# Side-chain requirements for a minibinder against a Streptomyces primase/polymerase

A site made largely of loops poses an awkward chemical problem: its exposed backbone groups need new hydrogen-bond partners once water is displaced. On the N-terminal region of a bifunctional DNA primase/polymerase from Streptomyces, such loops lay among arginines, prolines and leucines, so a binder faced polar, charged and oily surfaces side by side.

Target sequence: MNPTLTHTDADLSDLILGPLELGWLRPTGRVPDVLLAWENGALGEVPAGLAWDVVRLPTGVAYETVRRLRTARAPLGPVLATPLGVDFLVTPGSADGWDAPGSARLPDRTLVLLPHPDYFEPRHLGNRSWIVRPATGALTEGPALRDAYALARATAQTTR

Starting minibinder, 94 residues: MDDDFGFSLDPEGVGFVAFSYLTNEVARRLGISLSRAEQIMLNGPQSDEEREALREALEAFREYLAERLSPEDLAEAEEALRAYVDERWPGLLQ

In silico complex, binder last:
């Protein structure tokens, strides 16, 4: 890549809203509505189950779960902190039969509230902040999430 | 085809599903935004109108569960839901 274009233009990329990576969102059929909400400074409303399933984990264990997924080099999709818990966007069907203690796969058609991807720590909109920004269209796999969550729970129980 | 239920039947798992479902229902019943409904849910209902909307939303959620769970799982889920509701919104069901 041209160093002048790429590195010194990091400020330019920050100054313009570069193209959003919407590959994660496009299959939902909700892009126009979500973009309109974001343009108005509001949260997008998208039903779970259209393009990805949603698994909600308790906040106290979710960050360690992300760390374990990264360490395992597992595919890691968008992860959103919410006031209800931490939502993981997962490959459709991959969390079928989810029964891990203290957690849930949200039912199909549950509306989830999604801030613009630029709201990542320390920025929040509607008490929401992306922990893992939706960028590449990658999604987390349910089995890997379940394994990472189980280990994160075990670690939380043995530490103070 | 799809099994809509992939959550643990303990109060936390049931609560995660219930909270989102109830927020949507409260918003619809009161004619308010999802964000305002969420604040009512997080802070607890503060008026008779809000309490009634939440009670009606809870009944709708129980019907939703009844359509999808075996009788054994439904009994467990309803027990967990009661525990979650009593902890989250004390006195709502009195």
């Amino acid at each position: 890549m041209n160093p002048t274009l790429t590195h010194t233009d990091a400020d330019l990329s920050d100054l313009i809203l570069g193209p959003l990576e919407l590959g994660w969102l496009r299959p939902t059929g909700r892009v126009p509505d979500v973009l309109l909400a974001w343009e108005n400074g509001a949260l997008g409303e998208v039903p779970a189950g259209l393009a990805w399933d949603v698994v909600r984990l308790p906040t106290g264990v979710a960050y360690e779960t992300v760390r374990r997924l990264r360490t395992a080099r597992a595919p890691l999709g968008p992860v959103l902190a919410t006031p209800l818990g931490v939502d993981f966007l997962v490959t459709p069907g991959s969390a079928d039969g989810w029964d891990a203690p203290g957690s849930a796969r949200l039912p199909d058609r549950t509306l989830v509230l999604l801030p613009h991807p630029d709201y990542f720590e320390p920025r929040h909109l509607g008490n929401r902040s992306w922990i893992v920004r939706p960028a590449t269209g990658a999604l987390t796999e349910g089995p890997a999430l379940r394994d990472a969550y189980a280990l994160a729970r075990a670690t939380a129980q043995t530490t103070r | 085809m799809d099994d809509d239920f992939g959550f643990s039947l303990d109060p936390e798992g049931v609560g995660f599903v219930a909270f989102s479902y109830l927020t949507n229902e409260v918003a619809r019943r009161l004619g308010i935004s999802l964000s305002r409904a969420e604040q009512i849910m997080l802070n607890g209902p503060q008026s008779d109108e809000e309490r009634e909307a939440l009670r009606e939303a809870l009944e709708a959620f129980r019907e939703y569960l009844a359509e999808r769970l075996s009788p054994e799982d439904l009994a467990e889920a309803e027990e967990a839901l009661r525990a979650y509701v009593d902890e989250r919104w004390p006195g709502l069901l009195q």

Binding was never measured, and all structures and outcomes described here were computed. Each mutant was built on the best design so far, the incumbent, and its mutations were carried forward only if it displaced that design.

## Helices 1 and 2 against the target

The G13R mutation replaced a glycine in binder helix 1 that only grazed target Gly102, Ser103 and Ala104. Once it was in the sequence, predicted affinity was far lower. The mutant could not be placed reliably on the target. A glycine so near the target's loop probably left too little room for arginine.

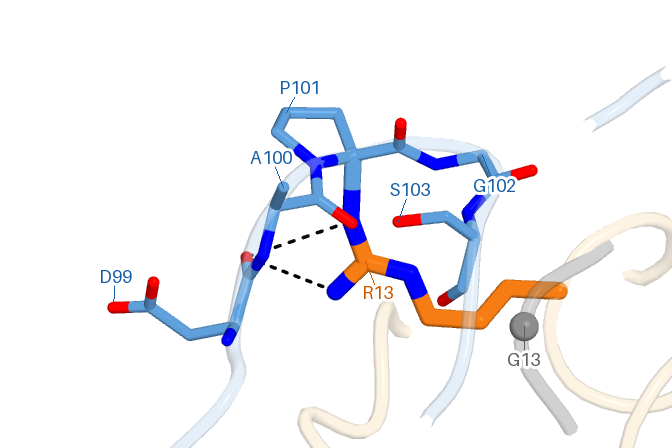
G13R beside target Asp99 to Ser103, with the old residue in gray, the new side chain in orange and target residues in blue. Only one of the repeated predictions is pictured each time, with dashes for its possible hydrogen bonds; some don't hold up in repeat predictions, and the text doesn't count them.

D3Q and L34K were made together. Binder Asp3, in the N-terminal loop, brushed target Arg105, while Leu34 of binder helix 2 rested against target Glu45, Leu111 and Leu113. This mutant was predicted to associate less readily than the incumbent, and its binding geometry was uncertain. Placing a charge against two leucines may have been costly despite the nearby glutamate, although neither mutation was tested alone.

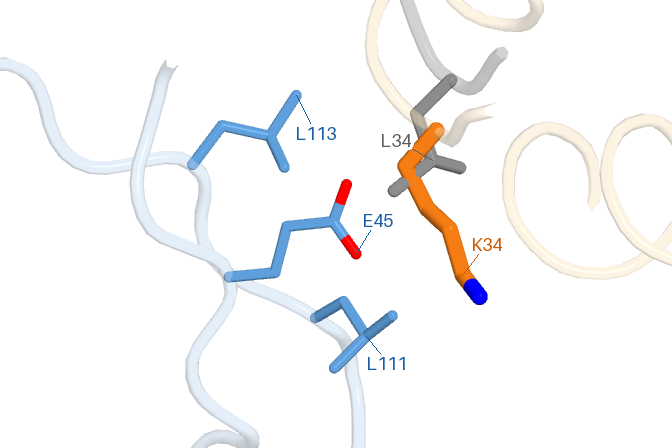
L34K with target Glu45, Leu111 and Leu113.

E38T altered a glutamate in binder helix 2 that formed a salt bridge with target Arg128. With threonine there, the target was predicted to find the binder a much looser partner. No dependable arrangement of the complex emerged. Threonine is short, neutral and less suited to a helix, so loss of the charge pair was a likely cause.

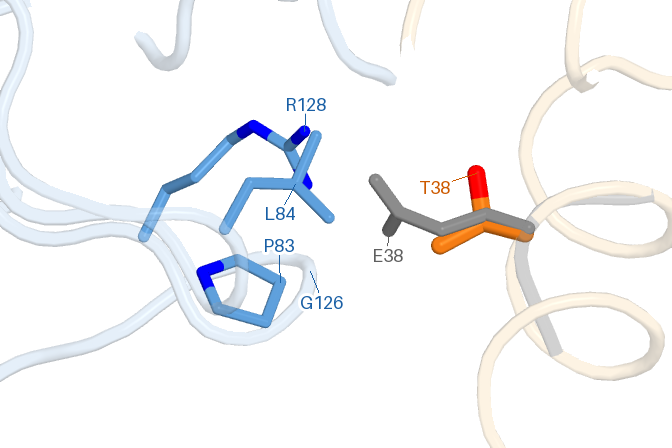
E38T, laid onto the earlier design's pose, near target Pro83, Leu84, Gly126 and Arg128.

## Aromatic positions in helices 3 and 1

Y64F removed the hydroxyl from Tyr64 of binder helix 3, which made only glancing contact with target Pro107. With this mutation in place, predicted affinity was far higher, and the mutant became the incumbent. Phe64 packed against that proline, and binder Asn24 gained a hydrogen bond to the backbone of target Leu111. Aromatic rings pair well with proline, and phenylalanine may have done so without the cost of burying a hydroxyl.

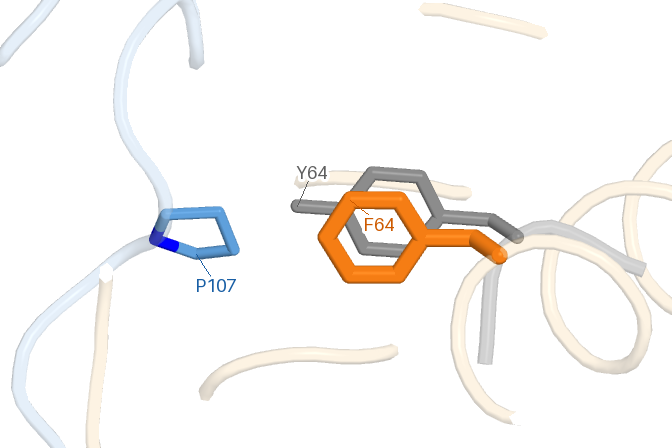
Y64F next to target Pro107.

F16A removed a ring from binder helix 1 that lay across target Arg56, Leu57, Pro58, Gly102 and Ser103. The mutant was predicted to associate more readily than the incumbent and replaced it. Ala16 touched only target Arg56, through packing and a hydrogen bond from its own backbone. Binder Asp3 now lay against target Pro107 and bonded to the backbone of target Asp108, while the backbone of binder Asp4 exchanged its hydrogen bond with target Arg105 for one with target Gly97. The smaller, helix-favoring residue may have let the binder settle more comfortably.

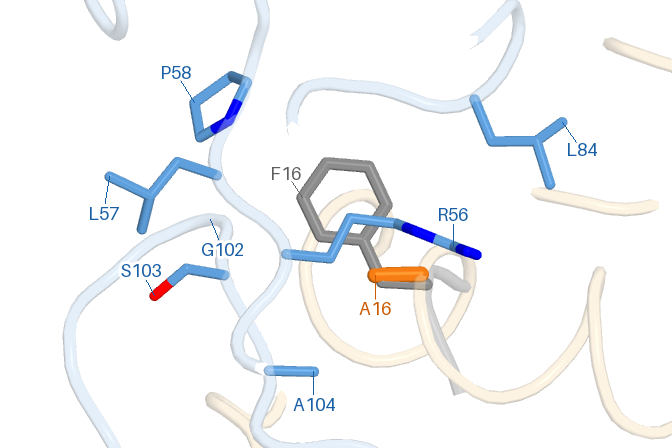
F16A among target Arg56 to Pro58, Leu84 and Gly102 to Ala104.

Y21F changed a tyrosine in binder helix 1 that had no lasting contact with the target. The binder was modelled as a tighter partner, and Y21F was kept alongside Y64F and F16A. Phe21 did not engage the target either, so contacts did not explain the gain. An effect on the binder's own packing was one possibility.

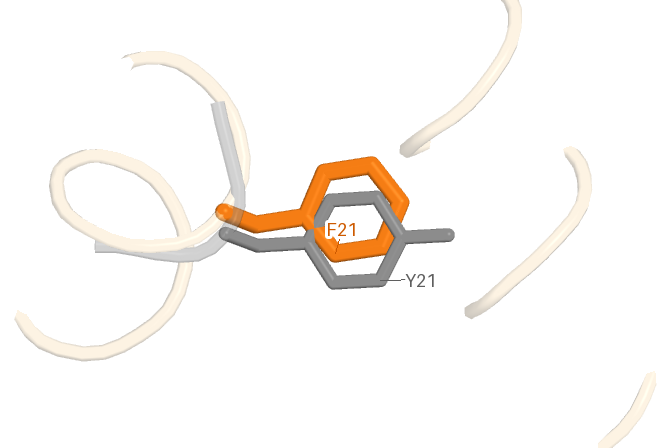
Y21F, with no target residue near enough to be drawn.

## The N-terminal loop and the helical faces at target Arg56 and Pro107

D2E and D10G both fell in the binder's N-terminal loop, where Asp2 had no persistent partner on the target and Asp10 hydrogen-bonded to the backbone of target Gly102. Once both were present, computed affinity was far lower. Neither new residue held on to the target. Binder Asn24 gained packing against target Leu111, but binder Asp3 lost its contacts with target Pro107 and Asp108, as well as the salt bridge it had by then formed with target Arg105. Losing the Asp10 bond and loosening the loop with glycine was a plausible cause, though D2E could not be excluded.

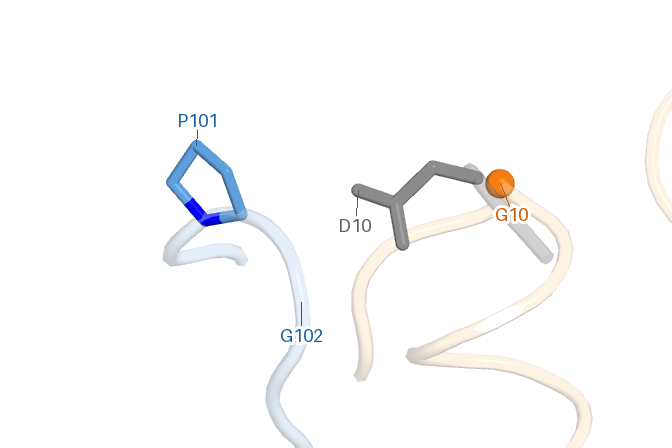
D10G beside target Pro101 and Gly102.

A16K put a long, positive side chain where binder Ala16 sat against target Arg56. This mutant was predicted to associate far less readily than the incumbent. Lys16 kept the backbone hydrogen bond and reached the same target residues that phenylalanine had covered, while the binder's Asp3 contacts disappeared. Crowding and a like charge beside the arginine probably outweighed the added packing.

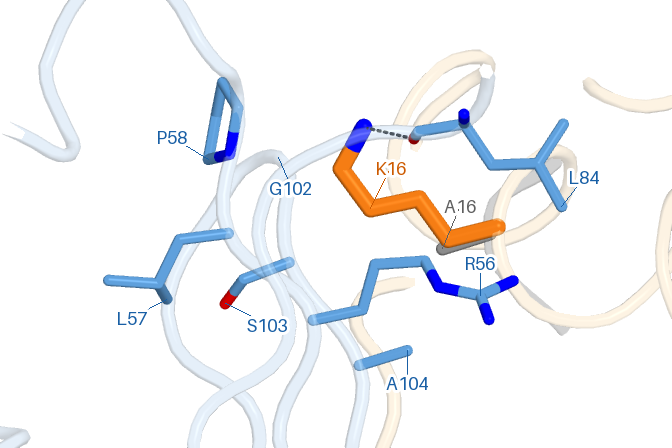
A16K among target Arg56 to Pro58, Leu84 and Gly102 to Ala104.

F64Y returned the hydroxyl to the binder ring resting on target Pro107. The target was predicted to find this mutant a looser partner. Tyr64 still packed against the proline, but the binder's Asp3 contacts were lost. Phenylalanine was thus preferred in both backgrounds, apparently because the hydroxyl was unwelcome even when the ring made contact.

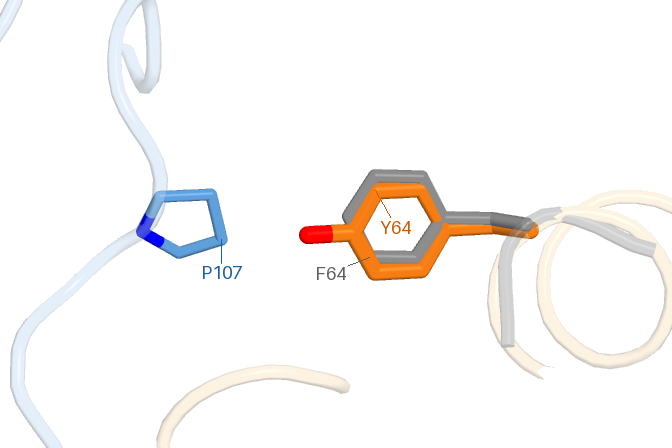
F64Y next to target Pro107.

A16E introduced a negative side chain at the binder alanine adjoining target Arg56. With glutamate in the sequence, predicted affinity was far lower, and no trustworthy placement of the binder was obtained. Opposite charge was evidently not enough. The position may have been too confined for a larger side chain that also needed hydration.

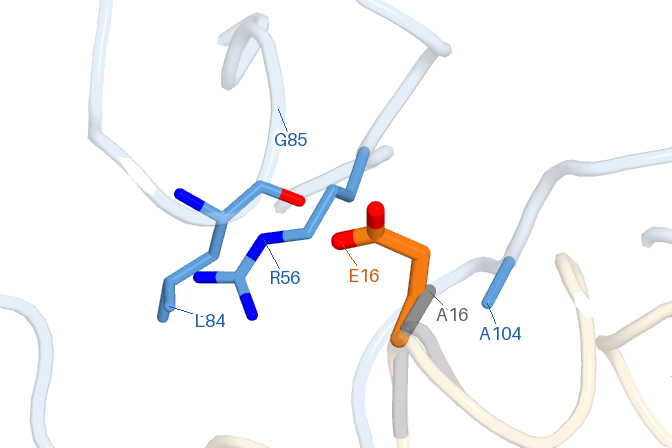
A16E, laid onto the earlier design's pose, near target Arg56, Leu84, Gly85 and Ala104.

S8F replaced binder Ser8, a loop residue that lay against target Pro101 and hydrogen-bonded to the backbone of target Ala100, Gly102 and Ser103. The mutant was predicted to associate much less readily. Phe8 kept a backbone-to-backbone bond with target Ser103 and leaned on target Asp99, Ala100 and Pro101, but the side-chain hydrogen bonds were gone. Nonpolar contact apparently could not replace a hydroxyl that satisfied the target's backbone.

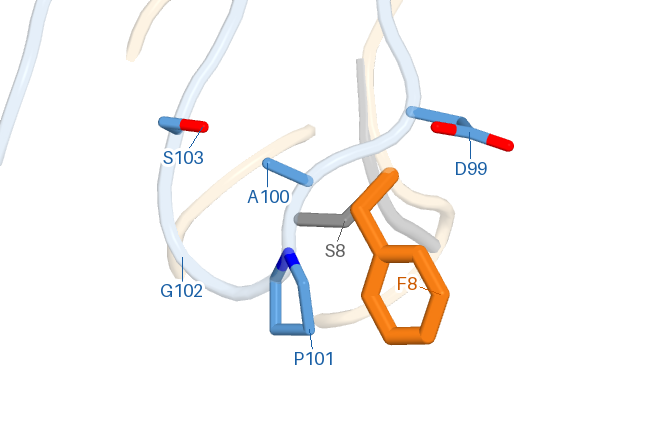
S8F against target Asp99 to Ser103.

G6L added a side chain to binder Gly6, whose backbone paired with that of target Arg105. With leucine engineered in, the binder was expected to be a far looser partner. The backbone bond survived, but Leu6 added no packing and the binder's Asp3 contacts were lost. The loop may have needed glycine's small size or conformational freedom to follow the target's surface.

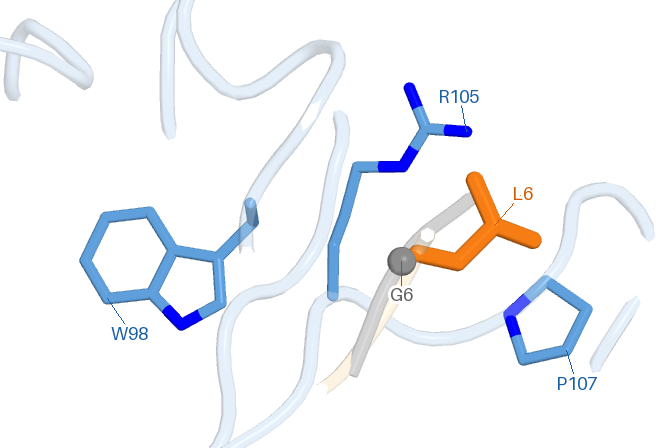
G6L with target Trp98, Arg105 and Pro107.

A16P placed proline in binder helix 1, at the alanine touching target Arg56. Once it was introduced, predicted affinity fell steeply. Pro16 retained the alanine's contacts, but the binder shifted on the target and its Asp3 contacts broke. Binder Phe7 and Ser8 now met target Pro107 and Gly97, respectively, and binder Asn24 bonded to the backbone of target Leu111. Proline lacks the amide hydrogen used in helical bonding and probably distorted the helix.

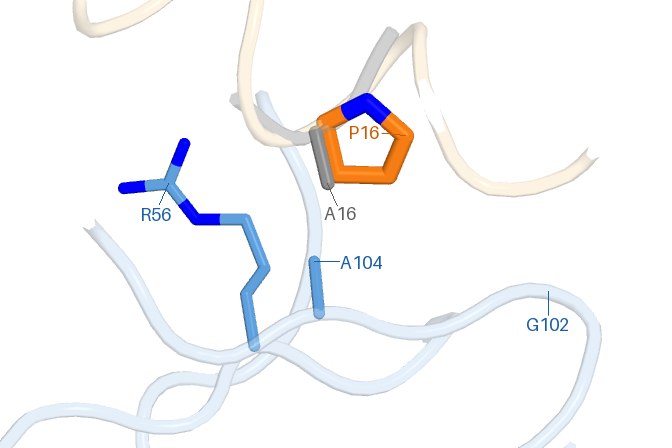
A16P near target Arg56, Gly102 and Ala104.

S8V substituted a small, branched hydrocarbon for the binder serine that bonded to the backbone of target Ala100, Gly102 and Ser103. This mutant was computed to associate far less readily than the incumbent, and its position on the target remained unresolved. Taken with S8F, the result suggested that the site needed serine's compact hydroxyl, since even a modest nonpolar side chain was poorly tolerated.

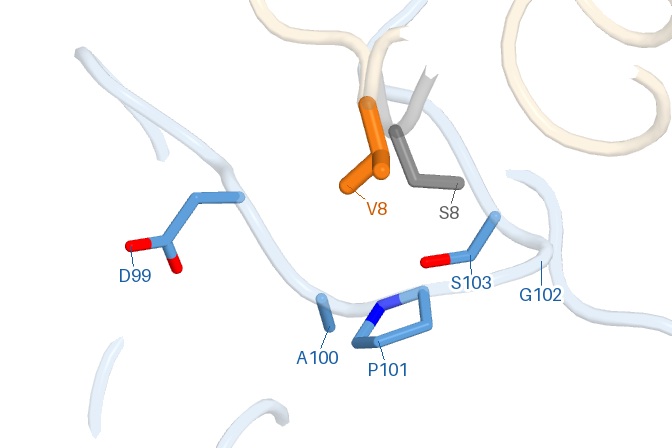
S8V against target Asp99 to Ser103.

## Binder positions facing target Gly97, Gly102 and Arg56

D4N and F5P changed neighbors in the binder's N-terminal loop. Asp4 lay against the like-charged target Asp96 and shared a backbone hydrogen bond with target Gly97, while binder Phe5 covered target Arg105 and Pro107. The target was predicted to find the double mutant a tighter partner, and it became the incumbent. Asn4 packed against target Gly97 and bonded to its backbone, whereas Pro5 only skimmed target Arg105. Relief of charge repulsion, a stiffer loop or both could have been responsible. The binder's Asp3 contacts were lost here too, so their loss alone was unlikely to explain the earlier declines.

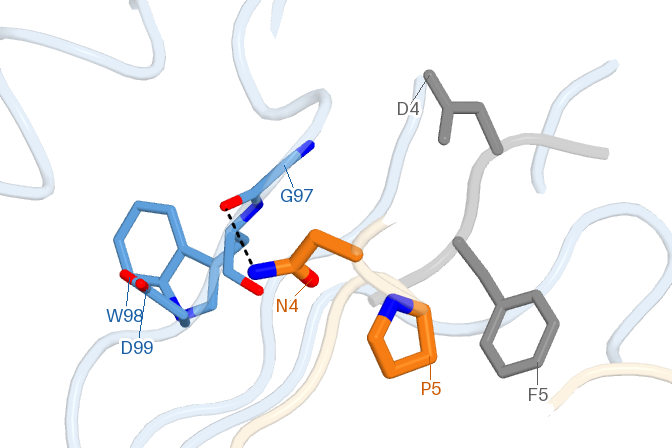
D4N and F5P near target Gly97, Trp98 and Asp99, with the old binder laid onto the new pose.

E12W and S20G were combined in binder helix 1, where Glu12 rested on target Gly102 and Ser20 hydrogen-bonded to target Arg56. With both in the sequence, predicted affinity was far lower. Trp12 spread over target Arg56, Leu57, Pro58, Gly102 and Ser103, Gly20 made no stable contact, and binder Ser8 lost its bond to target Ala100. Tryptophan may have crowded the patch that F16A had cleared, or glycine may have cost a useful bond and weakened the helix. The two effects could not be separated.

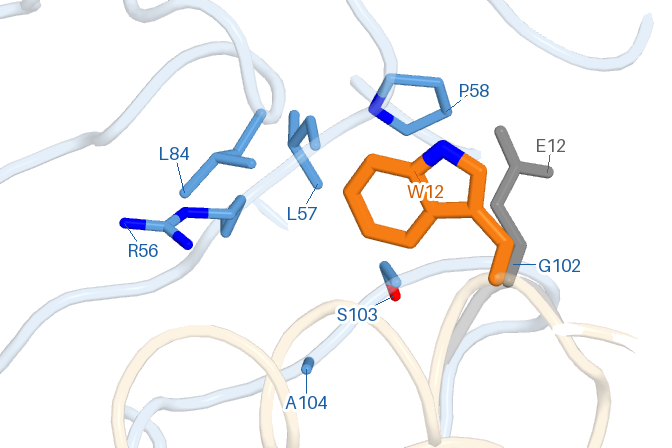
E12W among target Arg56 to Pro58, Leu84 and Gly102 to Ala104.

## The interface as a whole

The best design carried D4N, F5P, F16A, Y21F and Y64F. It was predicted to bind far better than the starting design, and its interface was modelled with confidence.

Final sequence: MDDNPGFSLDPEGVGAVAFSFLTNEVARRLGISLSRAEQIMLNGPQSDEEREALREALEAFREFLAERLSPEDLAEAEEALRAYVDERWPGLLQ

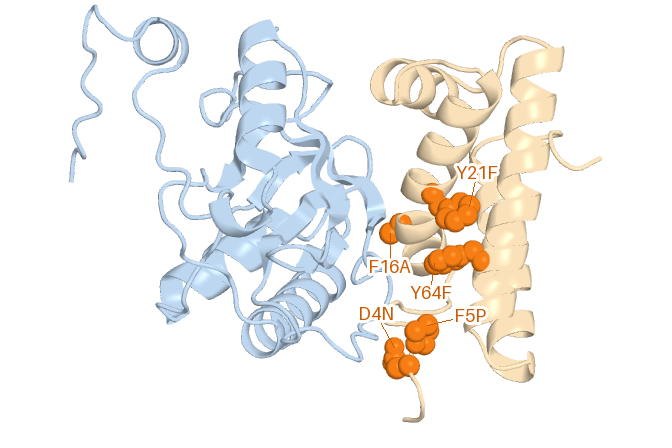
The final complex, with the target in pale blue, the binder in pale orange and side chains that differ from the start as orange spheres.

The predictions favored a binder loop that hydrogen-bonded along the target's backbone: glycine at position 6 opposite target Arg105, serine at 8 against target Ala100 to Ser103, and probably aspartate at 10. Asn4 and Pro5 were favored as a pair, which removed an acid from beside target Asp96.

In the binder's helices, they favored glycine at 13, alanine at 16 against target Arg56, glutamate at 38 opposite target Arg128, and phenylalanine both at 64, against target Pro107, and at 21, outside the contact surface. Support for binder Glu12, Ser20 and the hydrophobic Leu34 came only from double mutants. Binder Phe7, Val17, Phe19 and Leu42 supplied further nonpolar contact but were never varied.

The predictions disfavored bulky or charged residues at binder positions 13 and 16, proline at 16, leucine at 6 and nonpolar replacements for Ser8. Broader contact was a poor guide at this site, where small residues and well-placed hydrogen bonds generally gave the stronger predicted binding.